# Designing a Binder for 7,8-Dihydroneopterin Aldolase

The target is 7,8-dihydroneopterin aldolase from a Patescibacteria bacterium. Every structure and every binding outcome described here is computed; none has been measured.

Target sequence: MTKIMMSQDIKLTKIFIKDLTLDCKIGVTEIERREKQPVLINIILWANVKLAGKTDDIEQTVNYEDVYLQIIKFAEKNSFHLLERLAEEIAKICLTKQVVEKVEVRVEKPKALKLAASAGVEIIRTKK
Starting binder sequence: HHHPNESPEERARRLRREEIERYYNAQLAWRARFMRIVIRYIEARERRGGGNAEEELRILRPSLGRSIRKYVELIEERRRALAAV

Here is the predicted structure of the unmutated complex.
């Protein structure tokens, strides 16, 4: 009983990817549909340490440059109405990595009016 | 009452100017942050090379260029908006 419980524990390591910026079309106004805006992206990944520590293999860790490349390539080909949609696609990219079990994505765009400091969403997703 | 010698009209102009400055300074700050991060990343990738560097740079260099132009445009837009107060 006790051995089975301990063998089922998974230790996850948090990896922070802070202050990624993306220039993309985001929003619903005519200007937002035509012009790219800088958005700020912050990501927390929960990675399976067992896989990474076993081999000391860089391929089994998250290379944030590869994640960023995939994000900018995706944004180059697409536009978005909602920050939520952009956050979902970023989360999907992160979860394609074998060692990543959970991701938190925060996306913010600049304050457009005096009524709000910024607009943003934060989502949490797990591997299915 | 922060400016006791200020007329109602002077107060209105001051508040409009402050609002314009807050808006444009925030927009400029976001763009500057973007440019600083992208510039550092481009420089690092140019030094290191390898892998997907040219594919990344093909996307990032034009993106930086657009951001620089927008930054300059925002400075001029702010100047015009303040002059109109």
């Amino acid at each position: 009983m006790t051995k089975i419980m301990m063998s089922q524990d998974i230790k996850l390591t948090k990896i922070f990817i802070k202050d990624l910026t993306l220039d993309c079309k985001i929003g619903v106004t005519e200007i937002e549909r035509r012009e790219k805006q800088p958005v700020l992206i912050n990501i927390i990944l929960w990675a399976n340490v067992k896989l990474a520590g076993k081999t000391d293999d860089i391929e089994q860790t998250v290379n944030y440059e590869d994640v960023y490349l995939q994000i900018i390539k995706f944004a180059e080909k697409n536009s978005f109405h909602l920050l939520e949609r952009l956050a979902e696609e970023i989360a999907k990219i992160c979860l394609t990595k074998q060692v990543v079990e959970k991701v938190e994505v925060r996306v913010e765009k600049p304050k457009a009016l005096k009524l709000a400091a910024s607009a943003g969403v934060e989502i949490i997703r797990t591997k299915k | 009452h922060h400016h006791p010698n200020e007329s109602p009209e002077e107060r209105a102009r001051r508040l409009r100017r402050e609002e314009i400055e807050r808006y444009y300074n925030a927009q400029l700050a976001w763009r500057a942050r973007f440019m600083r991060i992208v510039i550092r990343y481009i420089e690092a990738r140019e030094r290191r090379g390898g892998g997907n560097a040219e594919e990344e740079l093909r996307i990032l260099r034009p993106s930086l260029g657009r951001s620089i132009r927008k930054y300059v445009e925002l400075i001029e837009e702010r100047r015009r908006a303040l002059a109109a107060v």

## Tryptophan 30 to phenylalanine, arginine 31 to tyrosine

What would you expect if tryptophan 30 to phenylalanine and arginine 31 to tyrosine were applied together to the starting binder, the first parent, and then tested against the target?

Expect stronger predicted binding, probably, so both substitutions carry forward into a new parent. The two residues sit side by side on the binder's first helix. Trp30 lies against the target's Leu40, Glu108, Lys109 and Pro110; Phe30 keeps all four and adds Pro38 and Ser118. Arg31 touches only Pro38, while Tyr31 reaches Pro110 as well. Aromatic rings probably suit this proline-lined patch, though the pair can't be separated. The gain comes despite Gln27 losing its hydrogen bond to the backbone of Lys111.

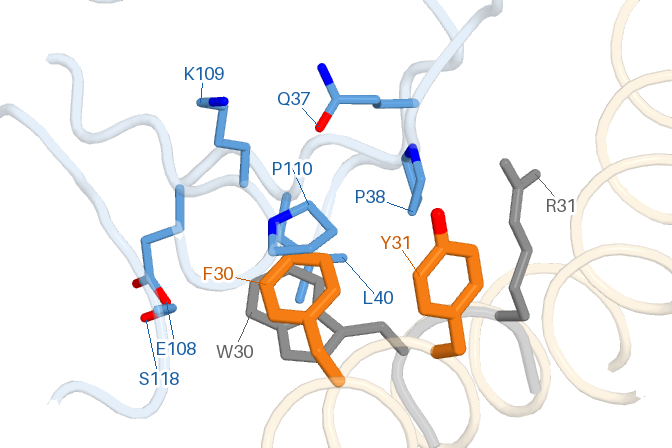
Tryptophan 30 to phenylalanine and arginine 31 to tyrosine, with old side chains in gray, new ones in orange, and the target's Pro38, Leu40, Glu108, Lys109 and Pro110 in blue. Only one of the repeated predictions is pictured each time, with dashes for its possible hydrogen bonds; some don't hold up in repeat predictions, and the text doesn't count them.

## Isoleucine 37 to valine

Is the isoleucine 37 to valine mutant a stronger or weaker binder than the parent?

Weaker, by prediction, so the parent keeps Ile37. This first-helix residue rests on the target's Asp19 and Thr21, and the shorter valine rests on the same two. Nearby, the binder's Arg33 trades a salt bridge with Asp19 for one with Glu108, and Gln27 regains its hydrogen bond to the backbone of Lys111. These contacts don't clearly explain the loss.

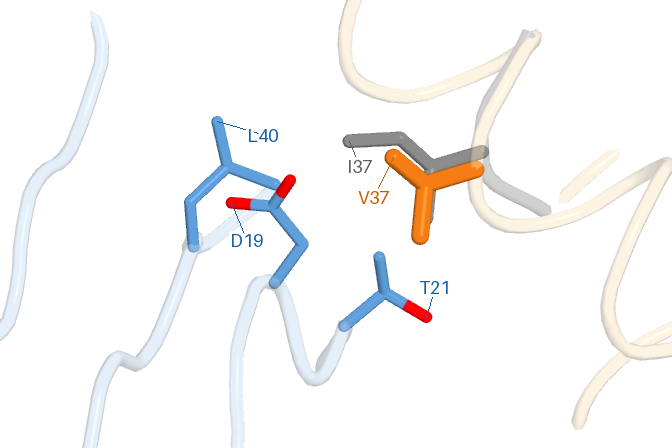
Isoleucine 37 to valine beside the target's Asp19, Thr21 and Leu40.

## Tyrosine 23 to alanine, tyrosine 41 to leucine, arginine 66 to leucine

In what direction, if any, would tyrosine 23 to alanine, tyrosine 41 to leucine and arginine 66 to leucine together move binding to the target?

Downward, and by a large predicted margin; the parent stands. In it, Tyr23 only grazes the target's Lys111 and Lys114, Tyr41 lies against Tyr68, and Arg66, on the second helix, forms a salt bridge with Asp23. The mutant can't be placed on the target with confidence, so it has no new contacts to read. Leucine has no charge with which to answer Asp23, a likely part of the problem, but the three substitutions are not tested apart.

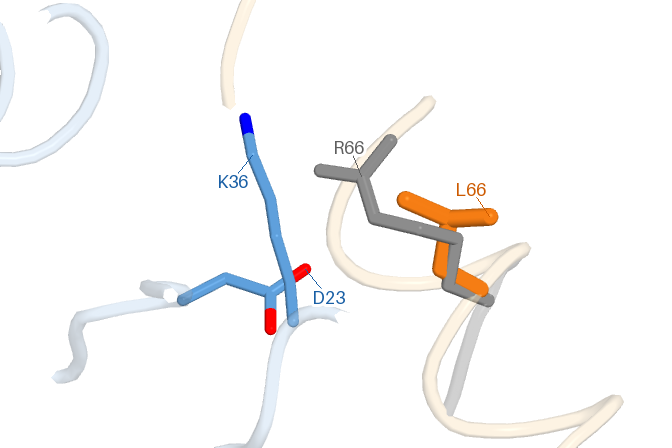
Arginine 66 to leucine, laid onto the earlier design's pose, near the target's Asp23 and Lys36.

## Isoleucine 37 to alanine, tyrosine 41 to asparagine, asparagine 52 to histidine

What is the net effect on binding when the parent is altered by isoleucine 37 to alanine, tyrosine 41 to asparagine and asparagine 52 to histidine?

A large net gain in predicted binding, and all three substitutions join the new parent. Ala37 keeps its contact with the target's Asp19 but gives up Thr21. Asn41 exchanges packing on Tyr68 for hydrogen bonds to Thr21 and the backbone of Asp19. His52, at the start of the second helix, still rests on Leu69. Gln27 also recovers its bond to the backbone of Lys111. A small polar side chain at 41 seems well matched to this polar spot, but no single substitution can claim the gain.

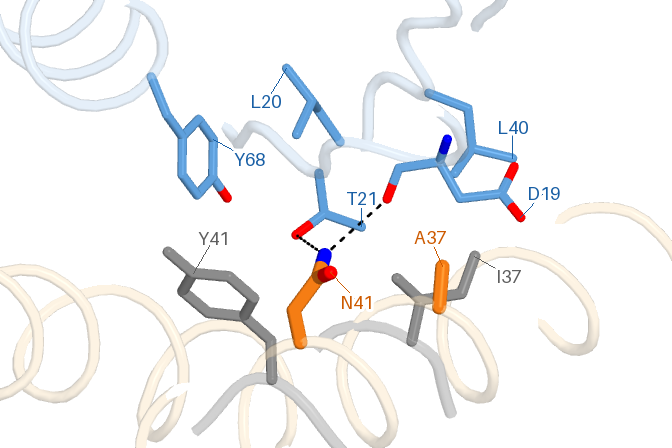
Isoleucine 37 to alanine and tyrosine 41 to asparagine beside the target's Asp19, Leu20, Thr21, Leu40 and Tyr68.

## Alanine 37 to lysine, glutamate 55 to tyrosine, glutamate 56 to aspartate

When you have a moment, how does the mutant with alanine 37 to lysine, glutamate 55 to tyrosine and glutamate 56 to aspartate compare with the parent in its affinity for the target?

It is predicted to fall far short, and the parent is unchanged. Lys37 does gain a salt bridge with the target's Asp19 and packs against Leu40. On the second helix, however, Tyr55 keeps Leu69 but loses Glu55's salt bridge with Lys73, as an uncharged side chain must. Asp56 touches little, as Glu56 did. The whole binder also shifts, costing Gln27 its hydrogen bond to Lys111 and pulling Phe30 and Arg33 off Leu40. Which substitution causes the shift is unknown.

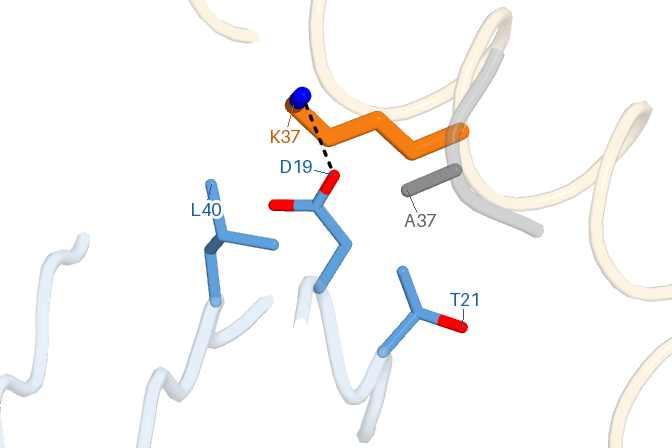
Alanine 37 to lysine beside the target's Asp19, Thr21 and Leu40.

## Phenylalanine 34 to tyrosine

What would you expect if phenylalanine 34 to tyrosine were applied to the parent and then tested against the target?

Expect weaker predicted binding, likely, so Phe34 stays. In the middle of the first helix, it packs against the target's Thr21, Pro38, Val39 and Leu40. Tyr34 keeps all of these and even adds hydrogen bonds to Asp23 and the backbone of Leu22. The likely catch is that its hydroxyl puts a polar group into a largely nonpolar pocket, a cost the new bonds don't appear to repay.

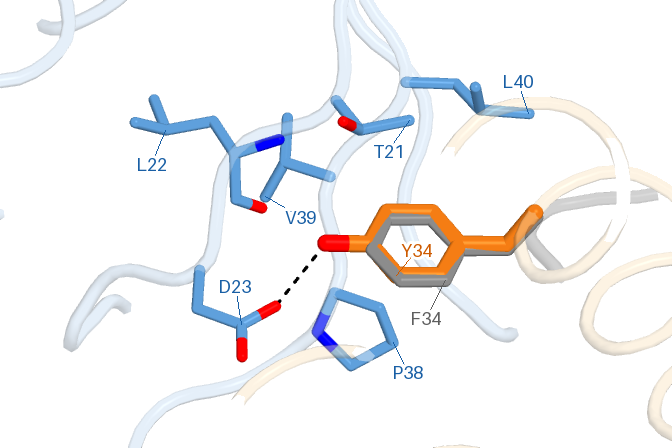
Phenylalanine 34 to tyrosine beside the target's Thr21, Leu22, Asp23, Pro38, Val39 and Leu40.

## Alanine 26 to glycine

Is the alanine 26 to glycine mutant a stronger or weaker binder than the parent?

Neither; it is predicted to be about on par, and the parent is kept. Residue 26 is on the first helix and has no lasting contact with the target in either version. The neighboring Gln27 loses its hydrogen bond to the backbone of Lys111, yet the prediction hardly moves. That one bond may therefore matter only modestly.

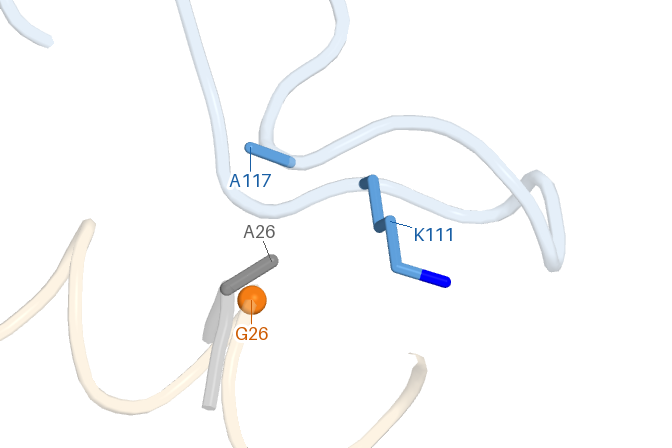
Alanine 26 to glycine, with the target's Lys111 and Ala117.

## Tyrosine 23 to tryptophan, asparagine 41 to arginine, glutamate 56 to tyrosine

In what direction, if any, would tyrosine 23 to tryptophan, asparagine 41 to arginine and glutamate 56 to tyrosine together move binding to the target?

No clear direction; predicted binding stays put, and so does the parent. Trp23 moves from the target's Leu113 and Lys114 to Ala112. Arg41 gives up Thr21 but bonds to the backbone of Lys18 and Asp19 and packs on Leu20 and Tyr68. Tyr56, on the second helix, hydrogen-bonds to Glu65 and covers Tyr68, Leu69 and Ile72. Meanwhile Ala37 leaves Asp19, Arg45 leaves Tyr68 and Arg48 loses its packing on Glu65. Gains and losses may simply offset each other.

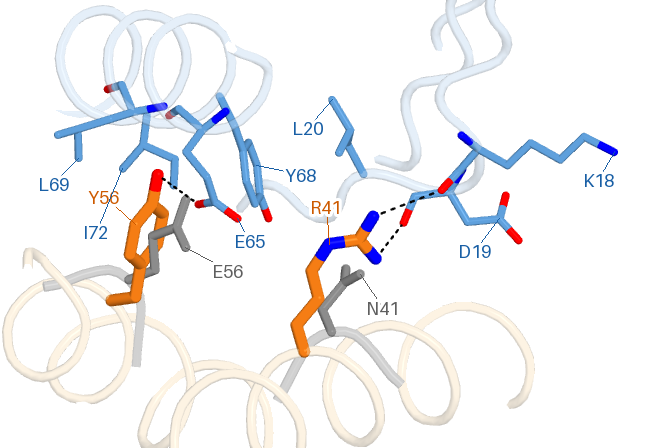
Asparagine 41 to arginine and glutamate 56 to tyrosine beside the target's Lys18, Asp19, Leu20, Glu65, Tyr68, Leu69 and Ile72.

## Phenylalanine 30 to methionine, arginine 66 to leucine

What is the net effect on binding when the parent is altered by phenylalanine 30 to methionine and arginine 66 to leucine?

A large net loss in predicted binding, leaving the parent in place. Phe30 lies across the target's Pro38, Leu40, Glu108, Lys109 and Pro110, while Arg66 pairs with Asp23. With both replaced, the model finds no trustworthy placement. Methionine is nonpolar but has no aromatic ring, and leucine has no charge; either lack could contribute, and the pair leaves the blame undivided.

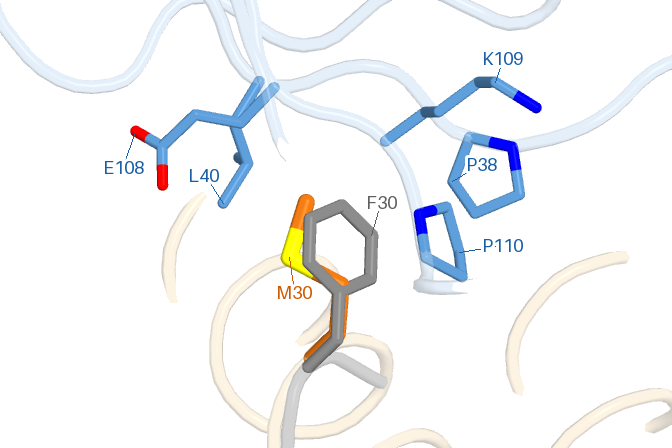
Phenylalanine 30 to methionine beside the target's Pro38, Leu40, Glu108, Lys109 and Pro110.

## Glutamate 19 to aspartate

When you have a moment, how does the glutamate 19 to aspartate mutant compare with the parent in its affinity for the target?

It matches the parent closely in predicted affinity, and the parent is retained. Residue 19 lies near the beginning of the first helix, and neither side chain holds a steady contact with the target. The charge is the same and the side chain only slightly shorter, so a flat result is unsurprising.

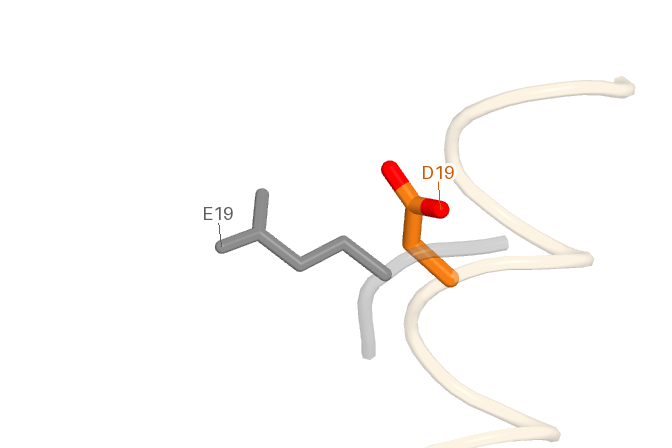
Glutamate 19 to aspartate, with no target residue close enough to be drawn.

## Glutamate 56 to leucine

What would you expect if glutamate 56 to leucine were applied to the parent and then tested against the target?

Expect stronger predicted binding, probably, and Leu56 becomes part of the new parent. On the second helix, Glu56 only brushes the target's Glu65, Tyr68 and Leu69; Leu56 settles firmly against all three. A nonpolar side chain probably suits Tyr68 and Leu69 better than a charged one. Around it, Asn41 gains a hydrogen bond to Tyr68, Arg45 a salt bridge with Glu65, and His52 a contact with Glu65. As a lone substitution, it earns the credit.

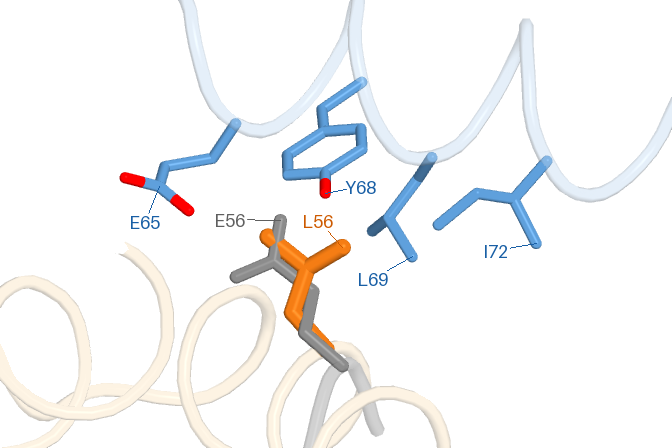
Glutamate 56 to leucine beside the target's Glu65, Tyr68, Leu69 and Ile72.

## Phenylalanine 30 to leucine, arginine 33 to lysine, serine 63 to threonine

Is the mutant with phenylalanine 30 to leucine, arginine 33 to lysine and serine 63 to threonine a stronger or weaker binder than the parent?

Much weaker, by prediction, so none of the three is adopted. In the parent, Phe30 covers the target's Pro38, Leu40 and Pro110, Arg33 forms a salt bridge with Glu108, and Ser63, on the second helix, hydrogen-bonds to Asp23. The mutant has no reliable pose. Each swap looks mild: lysine keeps the positive charge and threonine the hydroxyl. Leucine's missing ring is one possible reason, but the trial can't single it out.

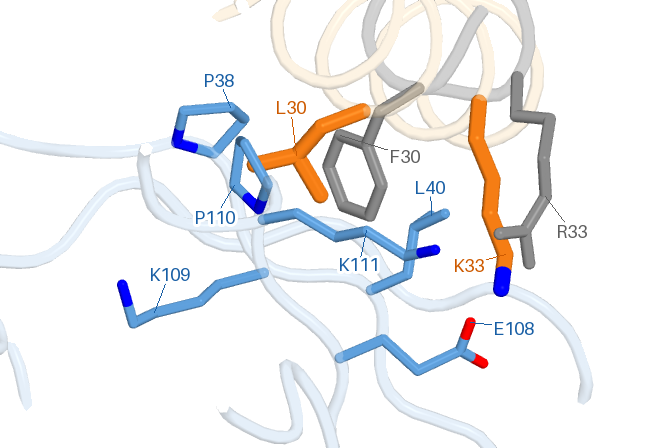
Phenylalanine 30 to leucine and arginine 33 to lysine, laid onto the earlier design's pose, near the target's Pro38, Leu40, Glu108, Lys109, Pro110 and Lys111.

## Glutamine 27 to aspartate, phenylalanine 30 to asparagine, phenylalanine 34 to tyrosine

In what direction, if any, would glutamine 27 to aspartate, phenylalanine 30 to asparagine and phenylalanine 34 to tyrosine together move binding to the target?

Sharply downward, in the prediction, and the parent holds. All three residues face the target from the first helix: Gln27 bonds to the backbone of Lys111, Phe30 covers Pro38, Leu40 and Pro110, and Phe34 fills the space by Thr21, Pro38, Val39 and Leu40. The mutant's position is too uncertain to interpret. Making two nonpolar contact residues more polar plausibly hurts, though their shares are unknown.

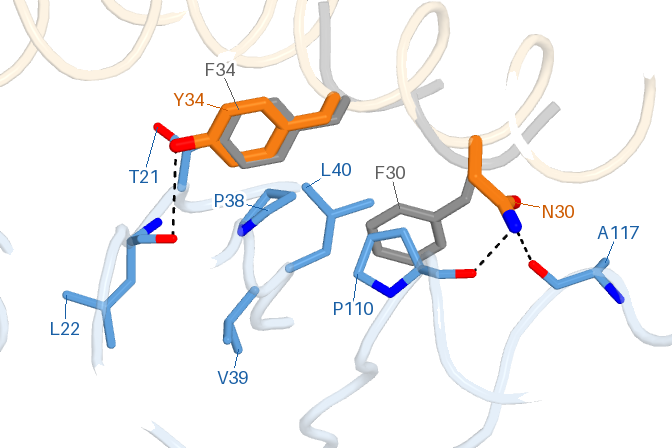
Phenylalanine 34 to tyrosine and phenylalanine 30 to asparagine near the target's Thr21, Leu22, Pro38, Val39, Leu40, Pro110 and Ala117.

## Arginine 22 to lysine, phenylalanine 34 to arginine

What is the net effect on binding when the parent is altered by arginine 22 to lysine and phenylalanine 34 to arginine?

A large net loss in predicted binding; the parent remains. Residue 22 has no steady contact with the target before or after, so suspicion falls on 34, without proof. Arg34 gains a salt bridge with Asp23 and still touches Thr21, Pro38 and Leu40, but it loses Val39. Placing a charge in this mostly nonpolar pocket is probably costly.

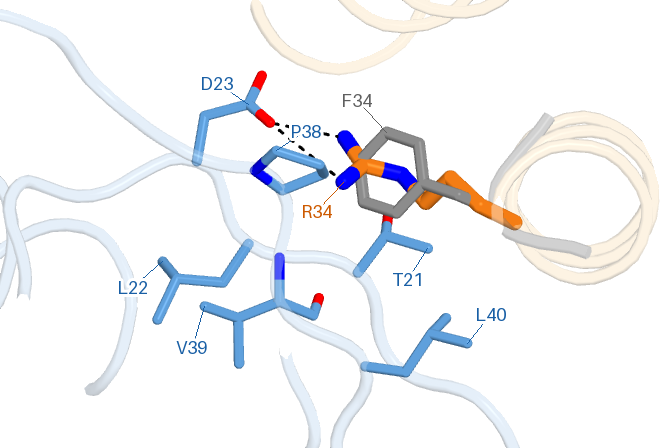
Phenylalanine 34 to arginine beside the target's Thr21, Leu22, Asp23, Pro38, Val39 and Leu40.

## Glutamine 27 to tryptophan, leucine 56 to arginine

When you have a moment, how does the mutant with glutamine 27 to tryptophan and leucine 56 to arginine compare with the parent in its affinity for the target?

It falls far short in predicted affinity, so the parent is untouched. Trp27 packs on the target's Pro110 and Lys111 but loses Gln27's hydrogen bond to the backbone of Lys111. Arg56 forms a salt bridge with Glu65 and keeps Tyr68, yet leaves Leu69, a nonpolar neighbor that a charged side chain probably serves poorly. Asn41 and His52 lose contacts too. The two substitutions share the blame in unknown proportions.

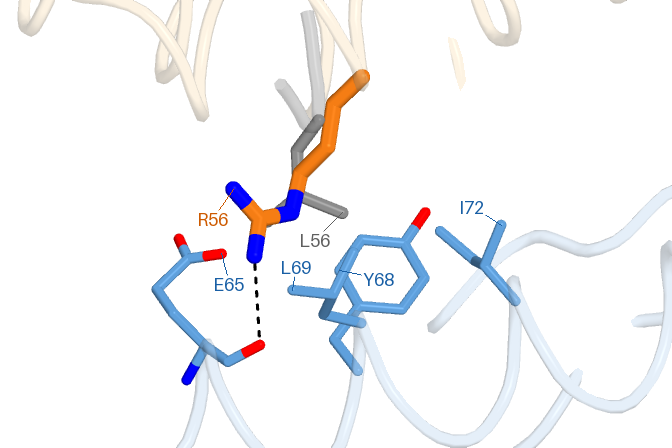
Leucine 56 to arginine beside the target's Glu65, Tyr68, Leu69 and Ile72.

## Leucine 60 to tryptophan

What would you expect if leucine 60 to tryptophan were applied to the parent and then tested against the target?

Expect weaker predicted binding, likely, and Leu60 is kept. This second-helix residue lightly touches the target's Thr21 and Tyr68. Trp60 packs on Tyr68 and hydrogen-bonds to it, but Asn41 loses its hydrogen bonds to Asp19, Thr21 and Tyr68. The bulkier side chain probably disturbs that network, costing more than it brings.

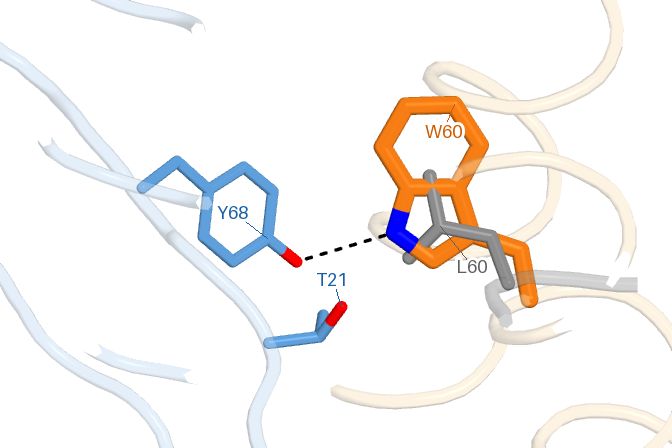
Leucine 60 to tryptophan beside the target's Thr21 and Tyr68.

## Arginine 22 to valine, phenylalanine 30 to asparagine, arginine 45 to methionine

Is the mutant with arginine 22 to valine, phenylalanine 30 to asparagine and arginine 45 to methionine a stronger or weaker binder than the parent?

Much weaker, by prediction, and the parent survives. Residue 22 again has no steady contact. Asn30 hydrogen-bonds to the backbone of the target's Pro110 but abandons Pro38, Leu40, Glu108 and Lys109. Met45, near the end of the first helix, touches Tyr64 and Glu65 but, being uncharged, can't keep Arg45's salt bridge with Glu65. Either loss could matter, and they arrive together.

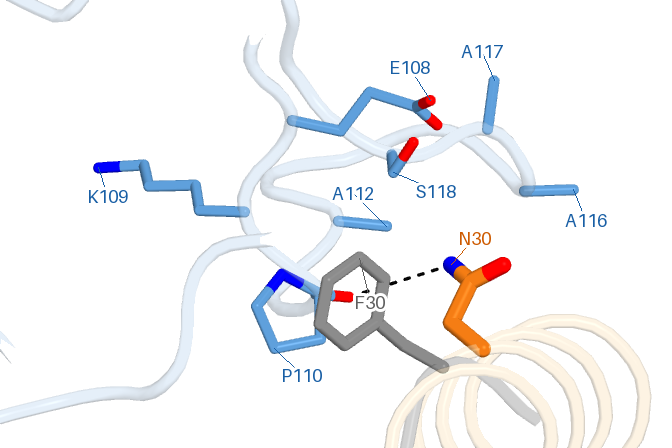
Phenylalanine 30 to asparagine near the target's Glu108, Lys109, Pro110, Ala112, Ala116, Ala117 and Ser118.

## Glutamine 27 to phenylalanine, arginine 33 to aspartate, arginine 48 to glutamine

In what direction, if any, would glutamine 27 to phenylalanine, arginine 33 to aspartate and arginine 48 to glutamine together move binding to the target?

Far downward, in the prediction, so the parent stays as it is. There, Gln27 bonds to the backbone of the target's Lys111, Arg33 pairs with Glu108, and Arg48 pairs with Glu59 and Glu65. The mutant yields no dependable pose. Two positive charges that face target glutamates are gone, one replaced by a negative charge, which probably weakens the attraction. The individual effects remain unresolved.

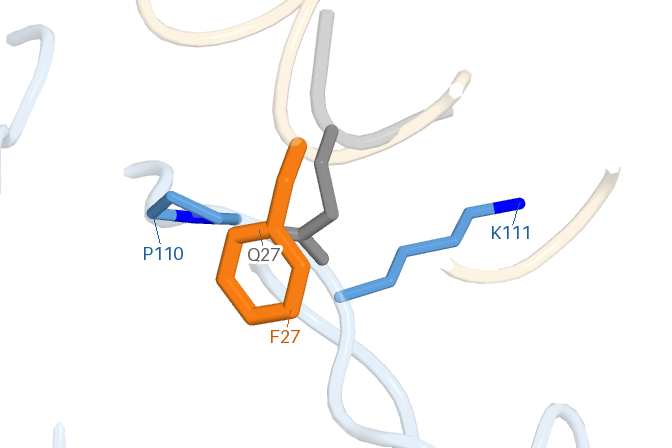
Glutamine 27 to phenylalanine, laid onto the earlier design's pose, near the target's Pro110 and Lys111.

## The best design

The best design is the parent that gained leucine 56. It differs from the start by Phe30, Tyr31, Ala37, Asn41, His52 and Leu56, and it is predicted to bind far more strongly.

Final binder sequence: HHHPNESPEERARRLRREEIERYYNAQLAFYARFMRAVIRNIEARERRGGGHAEELLRILRPSLGRSIRKYVELIEERRRALAAV

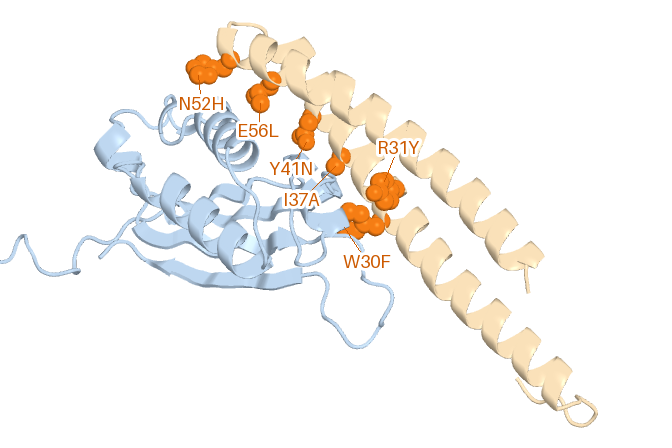
The whole final complex, with the target in pale blue, the binder in pale orange, and the side chains that differ from the start as orange spheres.

## What this target wants from a binder

The predictions favor a nonpolar center on the first helix. Phenylalanine at 30 faces the target's Pro38, Leu40 and Pro110; methionine, leucine and asparagine there all appear in much weaker mutants, though always with other substitutions. Phenylalanine at 34 is better supported, since tyrosine alone weakens predicted binding. New hydrogen bonds don't guarantee a gain.

Around that center, polar and charged side chains seem to fit. Asparagine at 41 bonds with Asp19, Thr21 and Tyr68, and arginine is tolerated there in one combination. Arginines at 33, 45, 48 and 66 answer the acidic Glu108, Glu65, Glu59 and Asp23; mutants lacking one or more of them fare much worse, but never through a single isolated change. Glutamine at 27 looks worth keeping, with the same doubt.

On the second helix, leucine at 56 is the clearest lesson: a nonpolar side chain against Tyr68 and Leu69 helps by itself. Leucine at 60 is better left alone than enlarged to tryptophan. Position 37 resists a simple rule, because valine alone is worse while alanine belongs to a much better trio. Positions 19 and 26, which lack steady contacts, offer little to gain from the small changes tried.